# Designing a minibinder for UPF0235 protein HRbin29_00463

The target is the bacterial UPF0235 protein HRbin29_00463.

Target sequence: MVRITLSVTPRASKPRVVWDGAVLRVWVTAPPVDGAANSAALALIAESLEVPRRAVRIAAGATSRRKVLEIDADPGDLARKLERLGP

Starting binder sequence: DPSALARAFFDELQDLLNEYANAVAKSGDPGAVFREHLRRLRRAYRRYERRVGSEEEARVLRALARIFRNFMEFVLEEREEEEEEEDDDDQ

Predicted complex (target, then binder):
């Protein structure tokens, strides 16, 4: 189980995922209402990292601007996948 | 497969992070706790770096070290924000 810092920006013009080496930054078109932005972010993250949706969850800070993302993946494999999401 | 080296390094860093989070929560000087544990992270990284047999292994170790350092910074920032909120009278 790997934990990383997540930043979610709701109401974006288009979906985007960027790993800047420290924070996984996610833009979603969904509004920040009833967990819609968080749910859209998790789906986009799972797709981008090529992991099952159930392998990603927000473990802390669901209502905060900075969140803890938990990913059930091999650490080495995840590190390689995150590097592909660089700017 | 370099996965074994990465898993061993990850496990050691996970233990370090758990110790750090507990120490930061209790400390009157969380910045000092951060600096002490960052030094330990760097020392661990150097030990594993010597065992690297490929450029890919090196990149994975660097990525893992960055992930853990960033999370340590997140924990520090959360701790410092909590101190600001404790000035609110919540007795």
């Amino acid at each position: 189980m790997v934990r990383i810092t997540l930043s979610v920006t709701p109401r974006a013009s288009k979906p985007r995922v960027v790993w800047d080496g420290a924070v996984l930054r996610v833009w979603v078109t969904a509004p920040p209402v009833d967990g819609a932005a968080n749910s859209a972010a998790l789906a986009l993250i799972a797709e981008s990292l090529e992991v099952p949706r159930r392998a990603v969850r927000i473990a802390a800070g669901a209502t905060s601007r900075r969140k803890v993302l938990e990913i059930d993946a091999d650490p080495g494999d995840l590190a390689r996948k995150l590097e592909r999401l660089g700017p | 497969d370099p996965s074994a080296l990465a898993r061993a390094f990850f496990d050691e860093l996970q233990d370090l992070l758990n110790e750090y989070a507990n120490a930061v929560a209790k400390s009157g000087d969380p910045g000092a706790v951060f600096r002490e544990h960052l030094r330990r992270l760097r020392r661990a990284y150097r030990r594993y770096e010597r065992r690297v047999g490929s450029e890919e292994e090196a990149r994975v170790l660097r990525a893992l070290a960055r992930i853990f350092r960033n999370f340590m910074e997140f924990v520090l920032e959360e701790r410092e924000e909590e101190e600001e909120e404790e000035d609110d009278d919540d007795q």

Every structure and binding outcome here is predicted from modelled complexes, not measured.

## The target's strands and helix

Problem: In the binder's third helix, Phe71 rests on target Val68, and Phe74 on target Arg66 and Val68. What do the replacements F71E and F74Y do?

Solution: Computed binding hardly moves, so the starting binder remains the best design so far. Tyr74 keeps both contacts, probably because it retains an aromatic ring. Glu71 finds no lasting partner, suggesting that a ring there is dispensable.

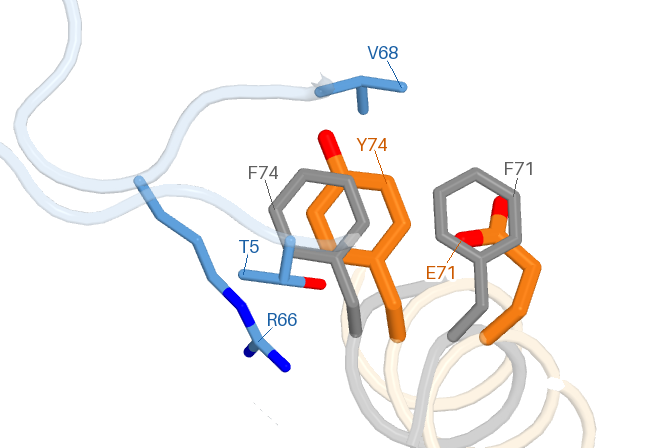
F74Y and F71E near target Thr5, Arg66 and Val68, with old side chains gray, new ones orange and target residues blue. Each close-up shows one of several predicted models, with close polar atoms joined by dashes; the description keeps to bonds found in a majority of the models.

Problem: Arg7, in the binder's first helix, forms a salt bridge with target Asp74. Binder Val60, in the third, grazes target Gly76, Ala79 and Arg80. How do R7Q and V60A fare?

Solution: The modelled interaction gets weaker, and the design is dropped. The binder can no longer be placed reliably. Glutamine lacks the charge for a salt bridge and alanine offers less packing surface, so either could be responsible.

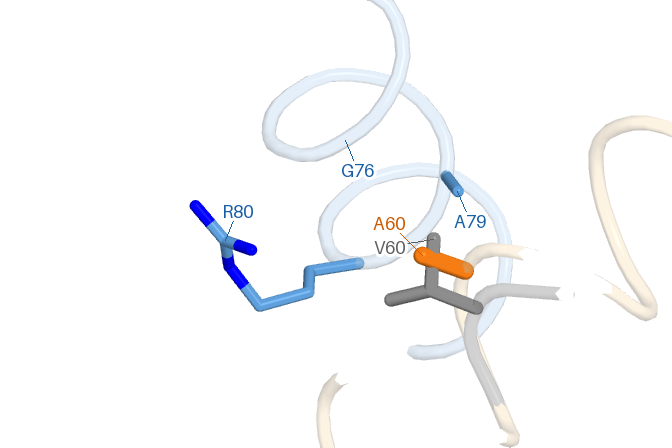
V60A beside target Gly76, Ala79 and Arg80.

Problem: Binder Phe10, in the first helix, lies against target Val2 and Pro75, while binder Leu64 meets Pro75 from the third. What follows from F10Q and L64Y?

Solution: Computed binding goes down, and neither replacement is kept. The binder's position becomes uncertain. A flexible amide may cover this nonpolar patch poorly, or tyrosine may crowd it.

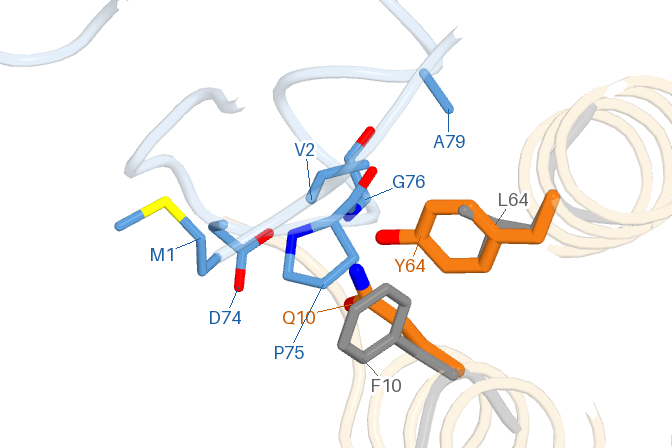
F10Q and L64Y laid onto the earlier design's pose, near target Val2 and Pro75.

## Around the target's Asp74 and Ala22

Problem: Ser3, at the start of the binder's first helix, just reaches target Asp74. Binder Asn70, in the third, hydrogen-bonds to target Thr5 and the backbone of Ala22, and also packs against Ala22. What about S3N with N70A?

Solution: The modelled interaction gets much stronger, making this the best design so far. Asn3 rests on target Asp74 and hydrogen-bonds to Asp74, Asp77 and Arg80, while Ala70 keeps only the packing. An amide both donates and accepts hydrogen bonds, which plausibly suits this cluster of mixed charges, though the two replacements are not tested separately.

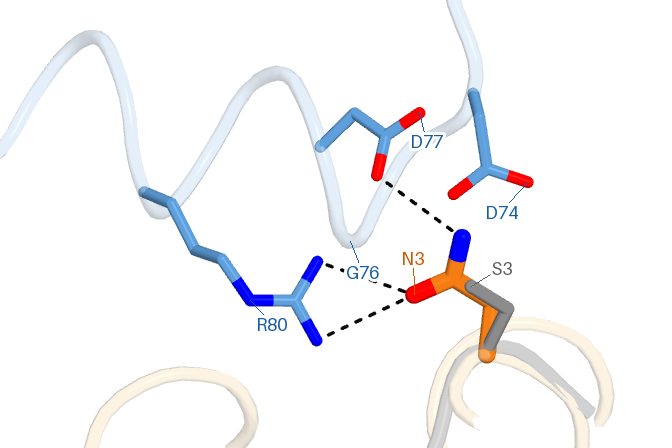
S3N with target Asp74, Gly76, Asp77 and Arg80.

Problem: Binder Arg7 and Glu77 form salt bridges with target Asp74 and Arg66, respectively. In the binder's third helix, Ala63 skims target Ala79 and Glu83, and Ala70 touches target Ala22. What happens with R7E, A63L, A70T and E77D?

Solution: The set is predicted to destabilize the complex greatly and is discarded. No dependable binding arrangement emerges. Glu7 would put a negative charge by target Asp74, a likely penalty, but the bulkier Leu63 and Thr70 or shorter Asp77 could contribute.

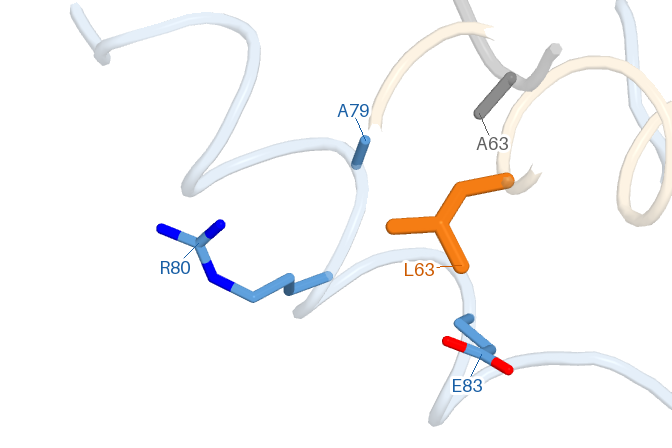
A63L near target Ala79, Arg80 and Glu83.

Problem: Binder Phe10 covers target Val2 and Pro75, and Ile67, in the binder's third helix, leans on target Trp19. How does the complex respond to F10L and I67F?

Solution: Computed binding goes down sharply, so both are rejected. The model cannot settle where the binder sits. Both residues stay hydrophobic, which points to shape: perhaps the loss of a flat ring at 10, or excess bulk at 67.

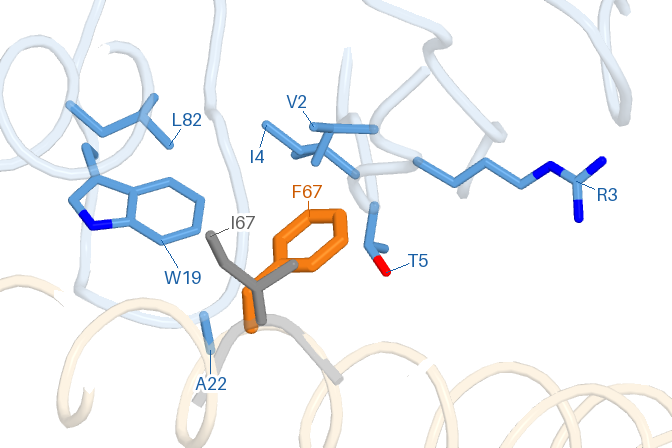
I67F laid onto the earlier design's pose, near target Ile4, Trp19 and Leu82.

Problem: In the binder's third helix, Glu56 packs and forms a salt bridge with target Arg80, and Arg66 lies on target Gly21. What do E56D and R66N bring?

Solution: They are predicted to stabilize the complex, giving a new best design so far. Asp56 retains both interactions, while Asn66 only brushes target Gly21 and Ala22. The contacts do not explain the gain, although shorter side chains may give up less freedom on binding.

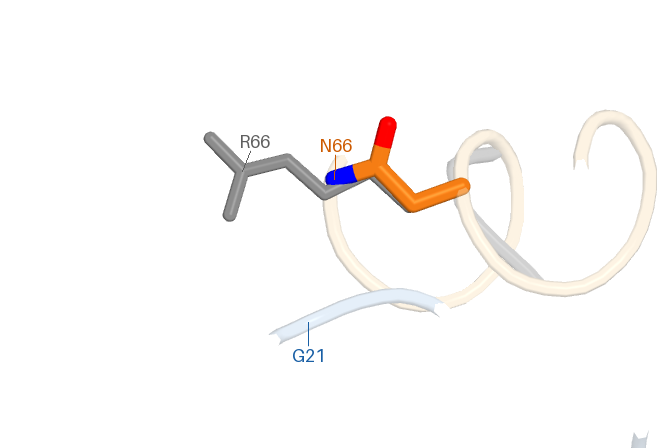
R66N beside target Gly21.

Problem: Binder Asn3 hydrogen-bonds to target Asp74, Asp77 and Arg80, and binder Val60 now packs against target Ala79 and Arg80. What is the effect of N3H and V60L?

Solution: The modelled interaction gets far weaker, and the design is set aside. Its placement is unreliable. Histidine may not reproduce the amide's hydrogen-bond geometry, and leucine may be too long to fit against the target's helix.

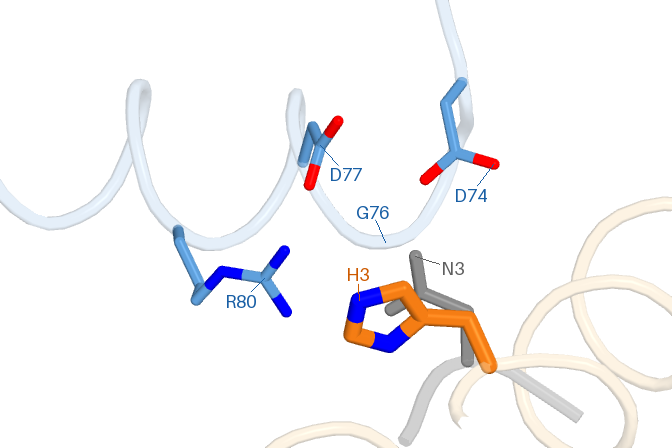
N3H with target Asp74, Asp77 and Arg80.

## The patch by the target's Trp19 and Pro75

Problem: Binder Phe10 contacts target Val2 and Pro75, and binder Asp56 pairs with target Arg80. Binder Ala63 lightly meets target Ala79 and Glu83, as binder Asn66 does target Gly21 and Ala22. What comes of F10M, D56Q, A63S and N66Y?

Solution: Computed binding goes down steeply, and none is retained. The binder docks differently: Met10 lands on target Arg80, Ser63 packs and hydrogen-bonds with target Trp19, Tyr66 lies on target Ile4 and Trp19, and Gln56 loses regular contact. These new contacts apparently cannot compensate for the original fit.

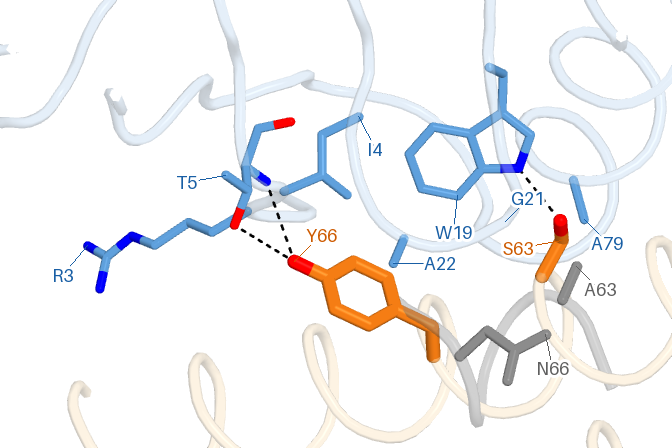
N66Y and A63S near target Ile4, Trp19, Gly21 and Ala22.

Problem: Binder Pro2, in the opening loop, grazes target Arg80, and Ala25, in the binder's first helix, has no regular partner. Binder Ala63 skims target Ala79 and Glu83, and binder Phe71 rests on target Arg3 and Val68. How do P2R, A25S, A63V and F71H perform?

Solution: The modelled interaction gets stronger, and all four enter the best design so far. Val63 packs against target Trp19, Ala79 and Glu83. His71 keeps only target Arg3, Arg2 lies on target Arg80 despite their like charges, and Ser25 stays unengaged. Binder Asn66 gains a hydrogen bond to the target's Gly21 backbone and packing on Ala22, and binder Ile67 reaches target Ile4. Valine filling a gap is a plausible cause, but is not isolated.

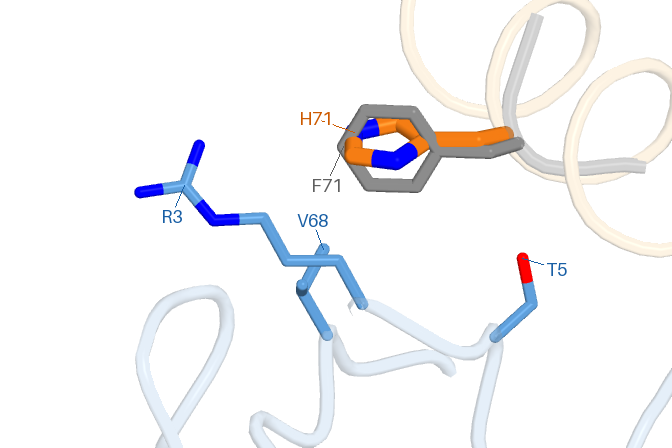
F71H near target Arg3, Thr5 and Val68.

Problem: Binder Phe10 sits on target Val2 and Pro75, and binder Ile67 on target Ile4 and Trp19. What do F10V and I67Q do?

Solution: The pair is predicted to destabilize the complex strongly and is dropped. Val10 reaches only Pro75. Gln67 keeps its neighbors and hydrogen-bonds to the target's Arg3 backbone. Binder Asn66 loses its contacts, while binder Arg7, Gln14 and Leu64 gain some. Burying a polar amide against nonpolar residues may cost more than the new bond repays, and the missing ring at 10 may matter too.

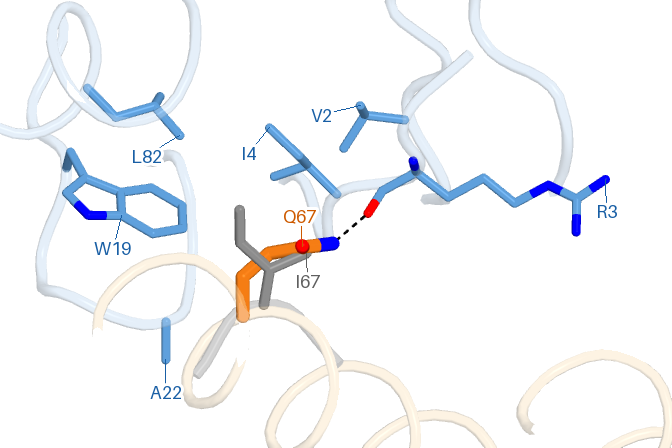
I67Q among target Arg3, Ile4, Trp19 and Leu82.

Problem: In the binder's first helix, Phe10 touches target Val2 and Pro75, while Gln14 has no steady partner. What results from F10H and Q14S?

Solution: Computed binding is essentially unchanged, and the best design so far stands. His10 packs on Pro75 alone, and Ser14 remains free. Histidine's flat ring seems an adequate substitute for phenylalanine's.

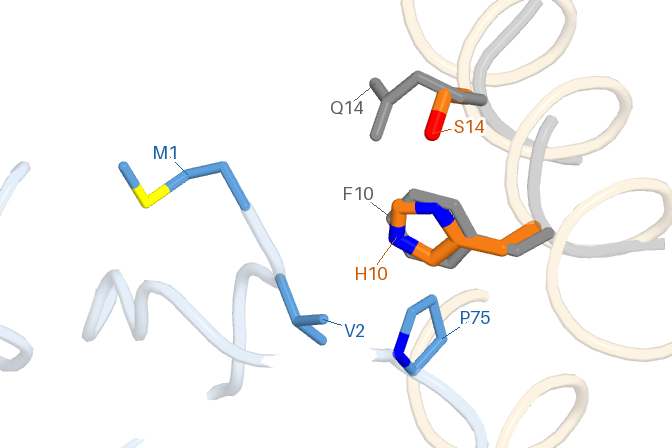
F10H and Q14S near target Met1, Val2 and Pro75.

Problem: Binder Phe10 covers target Val2 and Pro75, and binder Asp56 pairs with target Arg80. Binder Val60 meets target Ala79 and Arg80, and binder Ala70 meets target Ala22. What about F10H, D56A, V60P and A70K?

Solution: The modelled interaction is about as strong as before, so nothing is carried forward. His10 keeps both partners, Ala56 disengages, Pro60 retains Arg80, and Lys70 stretches across target Thr5, Ala22 and Val23. Binder Arg59 gains a salt bridge with target Glu83, while binder Asn66 loses its contacts and binder Phe74 leaves target Val68. Gains and losses may cancel.

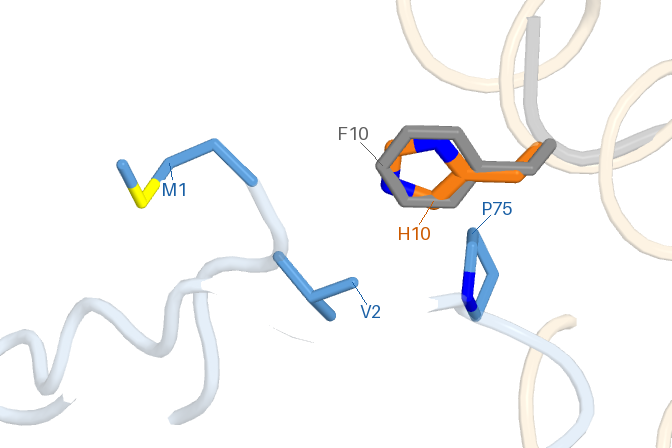
F10H near target Met1, Val2 and Pro75.

## The rim and the binder's outer surface

Problem: Ala8 and Asn18, in the binder's first helix, make no lasting target contact. Do A8E and N18D matter?

Solution: Computed binding stays level, and they are not adopted. Neither new acid engages the target, so the added charge is probably too remote to count.

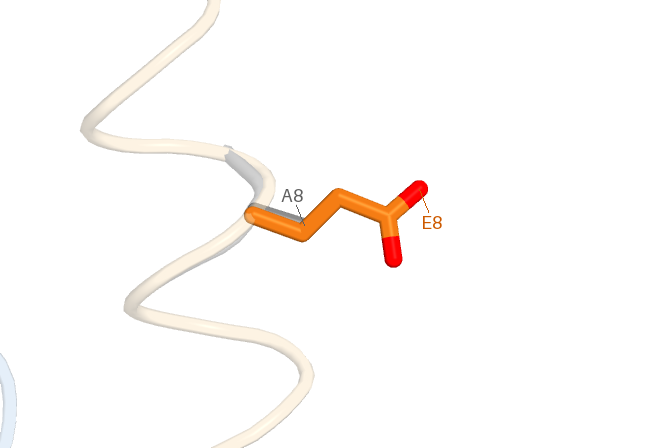
A8E, with no target residue close enough to draw.

Problem: Binder Asn3 bonds with target Asp74, Asp77 and Arg80, and binder Phe74 lies over target Arg66 and Val68. How do N3S and F74E fare?

Solution: Computed binding goes down, and the design is rejected. Ser3 holds no steady contact, and Glu74 keeps only Arg66. Binder Glu77 loses its salt bridge and binder Asn66 its packing, although binder His71 gains contacts with the target's Arg3 backbone and Ile4. Serine is probably too short for the polar cluster, and glutamate a poor cover for Val68.

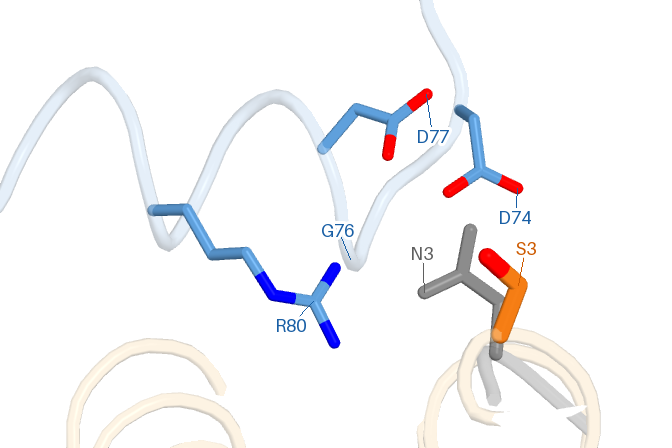
N3S with target Asp74, Asp77 and Arg80.

Problem: Neither binder Gln14 nor Val52, in a binder loop, regularly touches the target. What do Q14S and V52A change?

Solution: The predicted stability of the complex barely shifts, and the best design so far is retained. Both smaller residues stay out of contact, which likely explains the indifference.

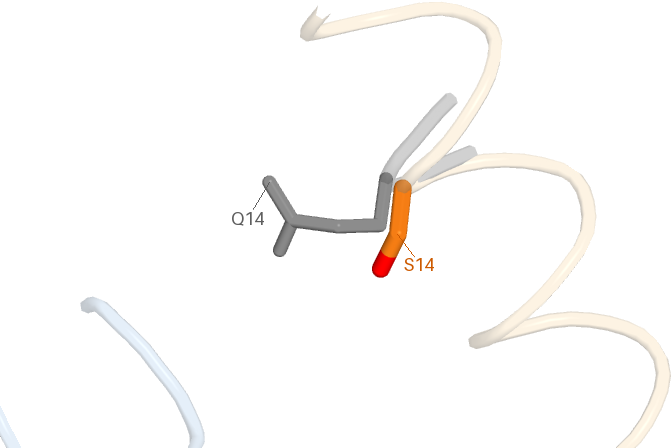
Q14S, with no target residue near enough to show.

Problem: Ala6, in the binder's first helix, grazes target Gly76, and binder Asn66 engages the target's Gly21 backbone and Ala22. Binder His71 rests on target Arg3, and binder Phe74 on target Arg66 and Val68. What follows from A6F, N66I, H71E and F74W?

Solution: The modelled interaction gets much weaker, and all four are discarded. Phe6 packs on Gly76, Ile66 keeps Ala22 without the hydrogen bond, Glu71 adds a salt bridge to Arg3, and Trp74 keeps both partners. However, binder Arg2 and Asp56 stop packing on target Arg80. The larger rings may shift the binder on the target, though no single replacement can be blamed.

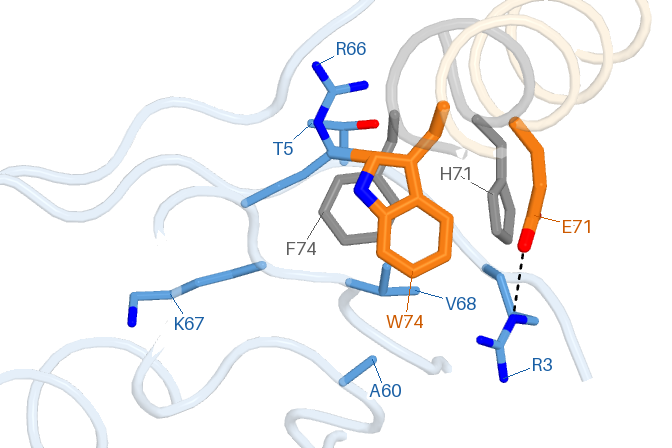
F74W and H71E near target Arg3, Arg66 and Val68.

Problem: Binder Phe10 contacts target Val2 and Pro75, while Gly31, in the binder's second helix, has no regular partner. What happens with F10H and G31A?

Solution: Computed binding holds steady, and neither is kept. His10 preserves both contacts, and Ala31 gains none. Binder Glu77 loses its salt bridge with target Arg66, suggesting that this pairing is not essential.

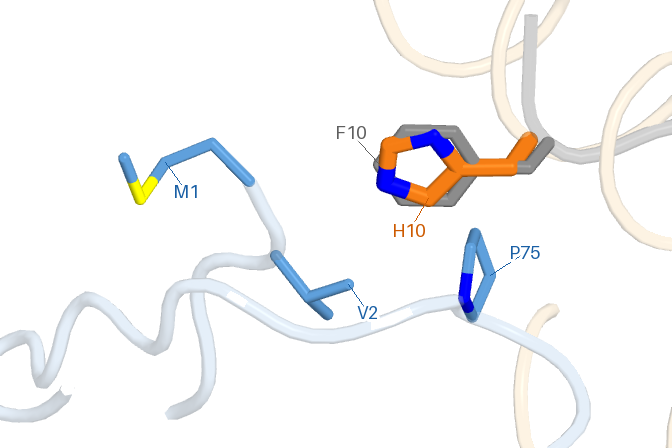
F10H beside target Met1, Val2 and Pro75.

Problem: Binder Phe10 packs against target Val2 and Pro75, and Ala58, in the binder's third helix, makes no steady contact. How do F10H and A58V compare?

Solution: The modelled interaction is much the same, leaving the best design so far in place. His10 retains Pro75 and Val58 stays unengaged, while binder Asn3 and Arg7 gain packing on target Gly76 and Pro75, respectively. Again, a flat ring at 10 appears sufficient.

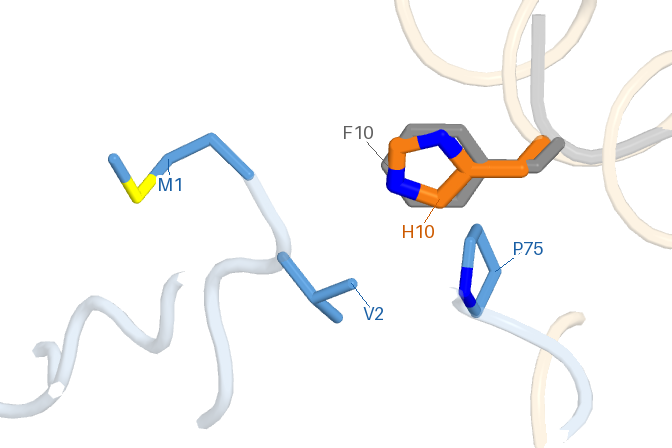
F10H with target Met1, Val2 and Pro75.

## What this target wants from a binder

The best design overall carries P2R, S3N, A25S, E56D, A63V, R66N, N70A and F71H. Its computed binding is far stronger than the starting binder's, and its interface is modelled with confidence.

Final binder sequence: DRNALARAFFDELQDLLNEYANAVSKSGDPGAVFREHLRRLRRAYRRYERRVGSEDEARVLRVLANIFRAHMEFVLEEREEEEEEEDDDDQ

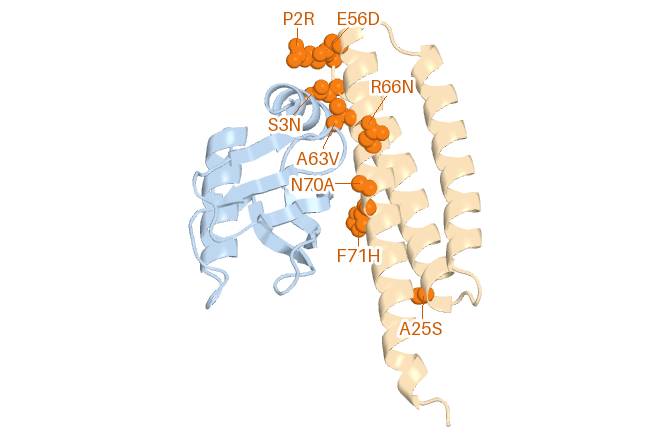
The whole final complex, with the target pale blue, the binder pale orange and side chains that differ from the start as orange spheres.

Because replacements come in groups, preferences at single positions are inferences. At the center, the predictions favor medium-sized nonpolar binder residues: Val60, Val63, Leu64 and Ile67, against target Ile4, Trp19, Pro75 and Ala79. They also favor a flat ring at binder position 10, phenylalanine or histidine, over target Pro75, and phenylalanine or tyrosine at 74 over target Val68.

Around that center, they favor binder Asn3 for the target's Asp74, Asp77 and Arg80 cluster, binder Arg7 opposite target Asp74, and binder Asn66 at the target's Gly21 backbone. The salt bridges from binder Asp56 and Glu77 appear more expendable, and position 70 accepts alanine or lysine.

The predictions argue against losing the ring at binder position 10, the amide at 3 or the positive charge at 7, and against extra bulk or a buried polar group in the center. Replacements away from the interface appear to offer little, and an added contact does not by itself mean stronger computed binding.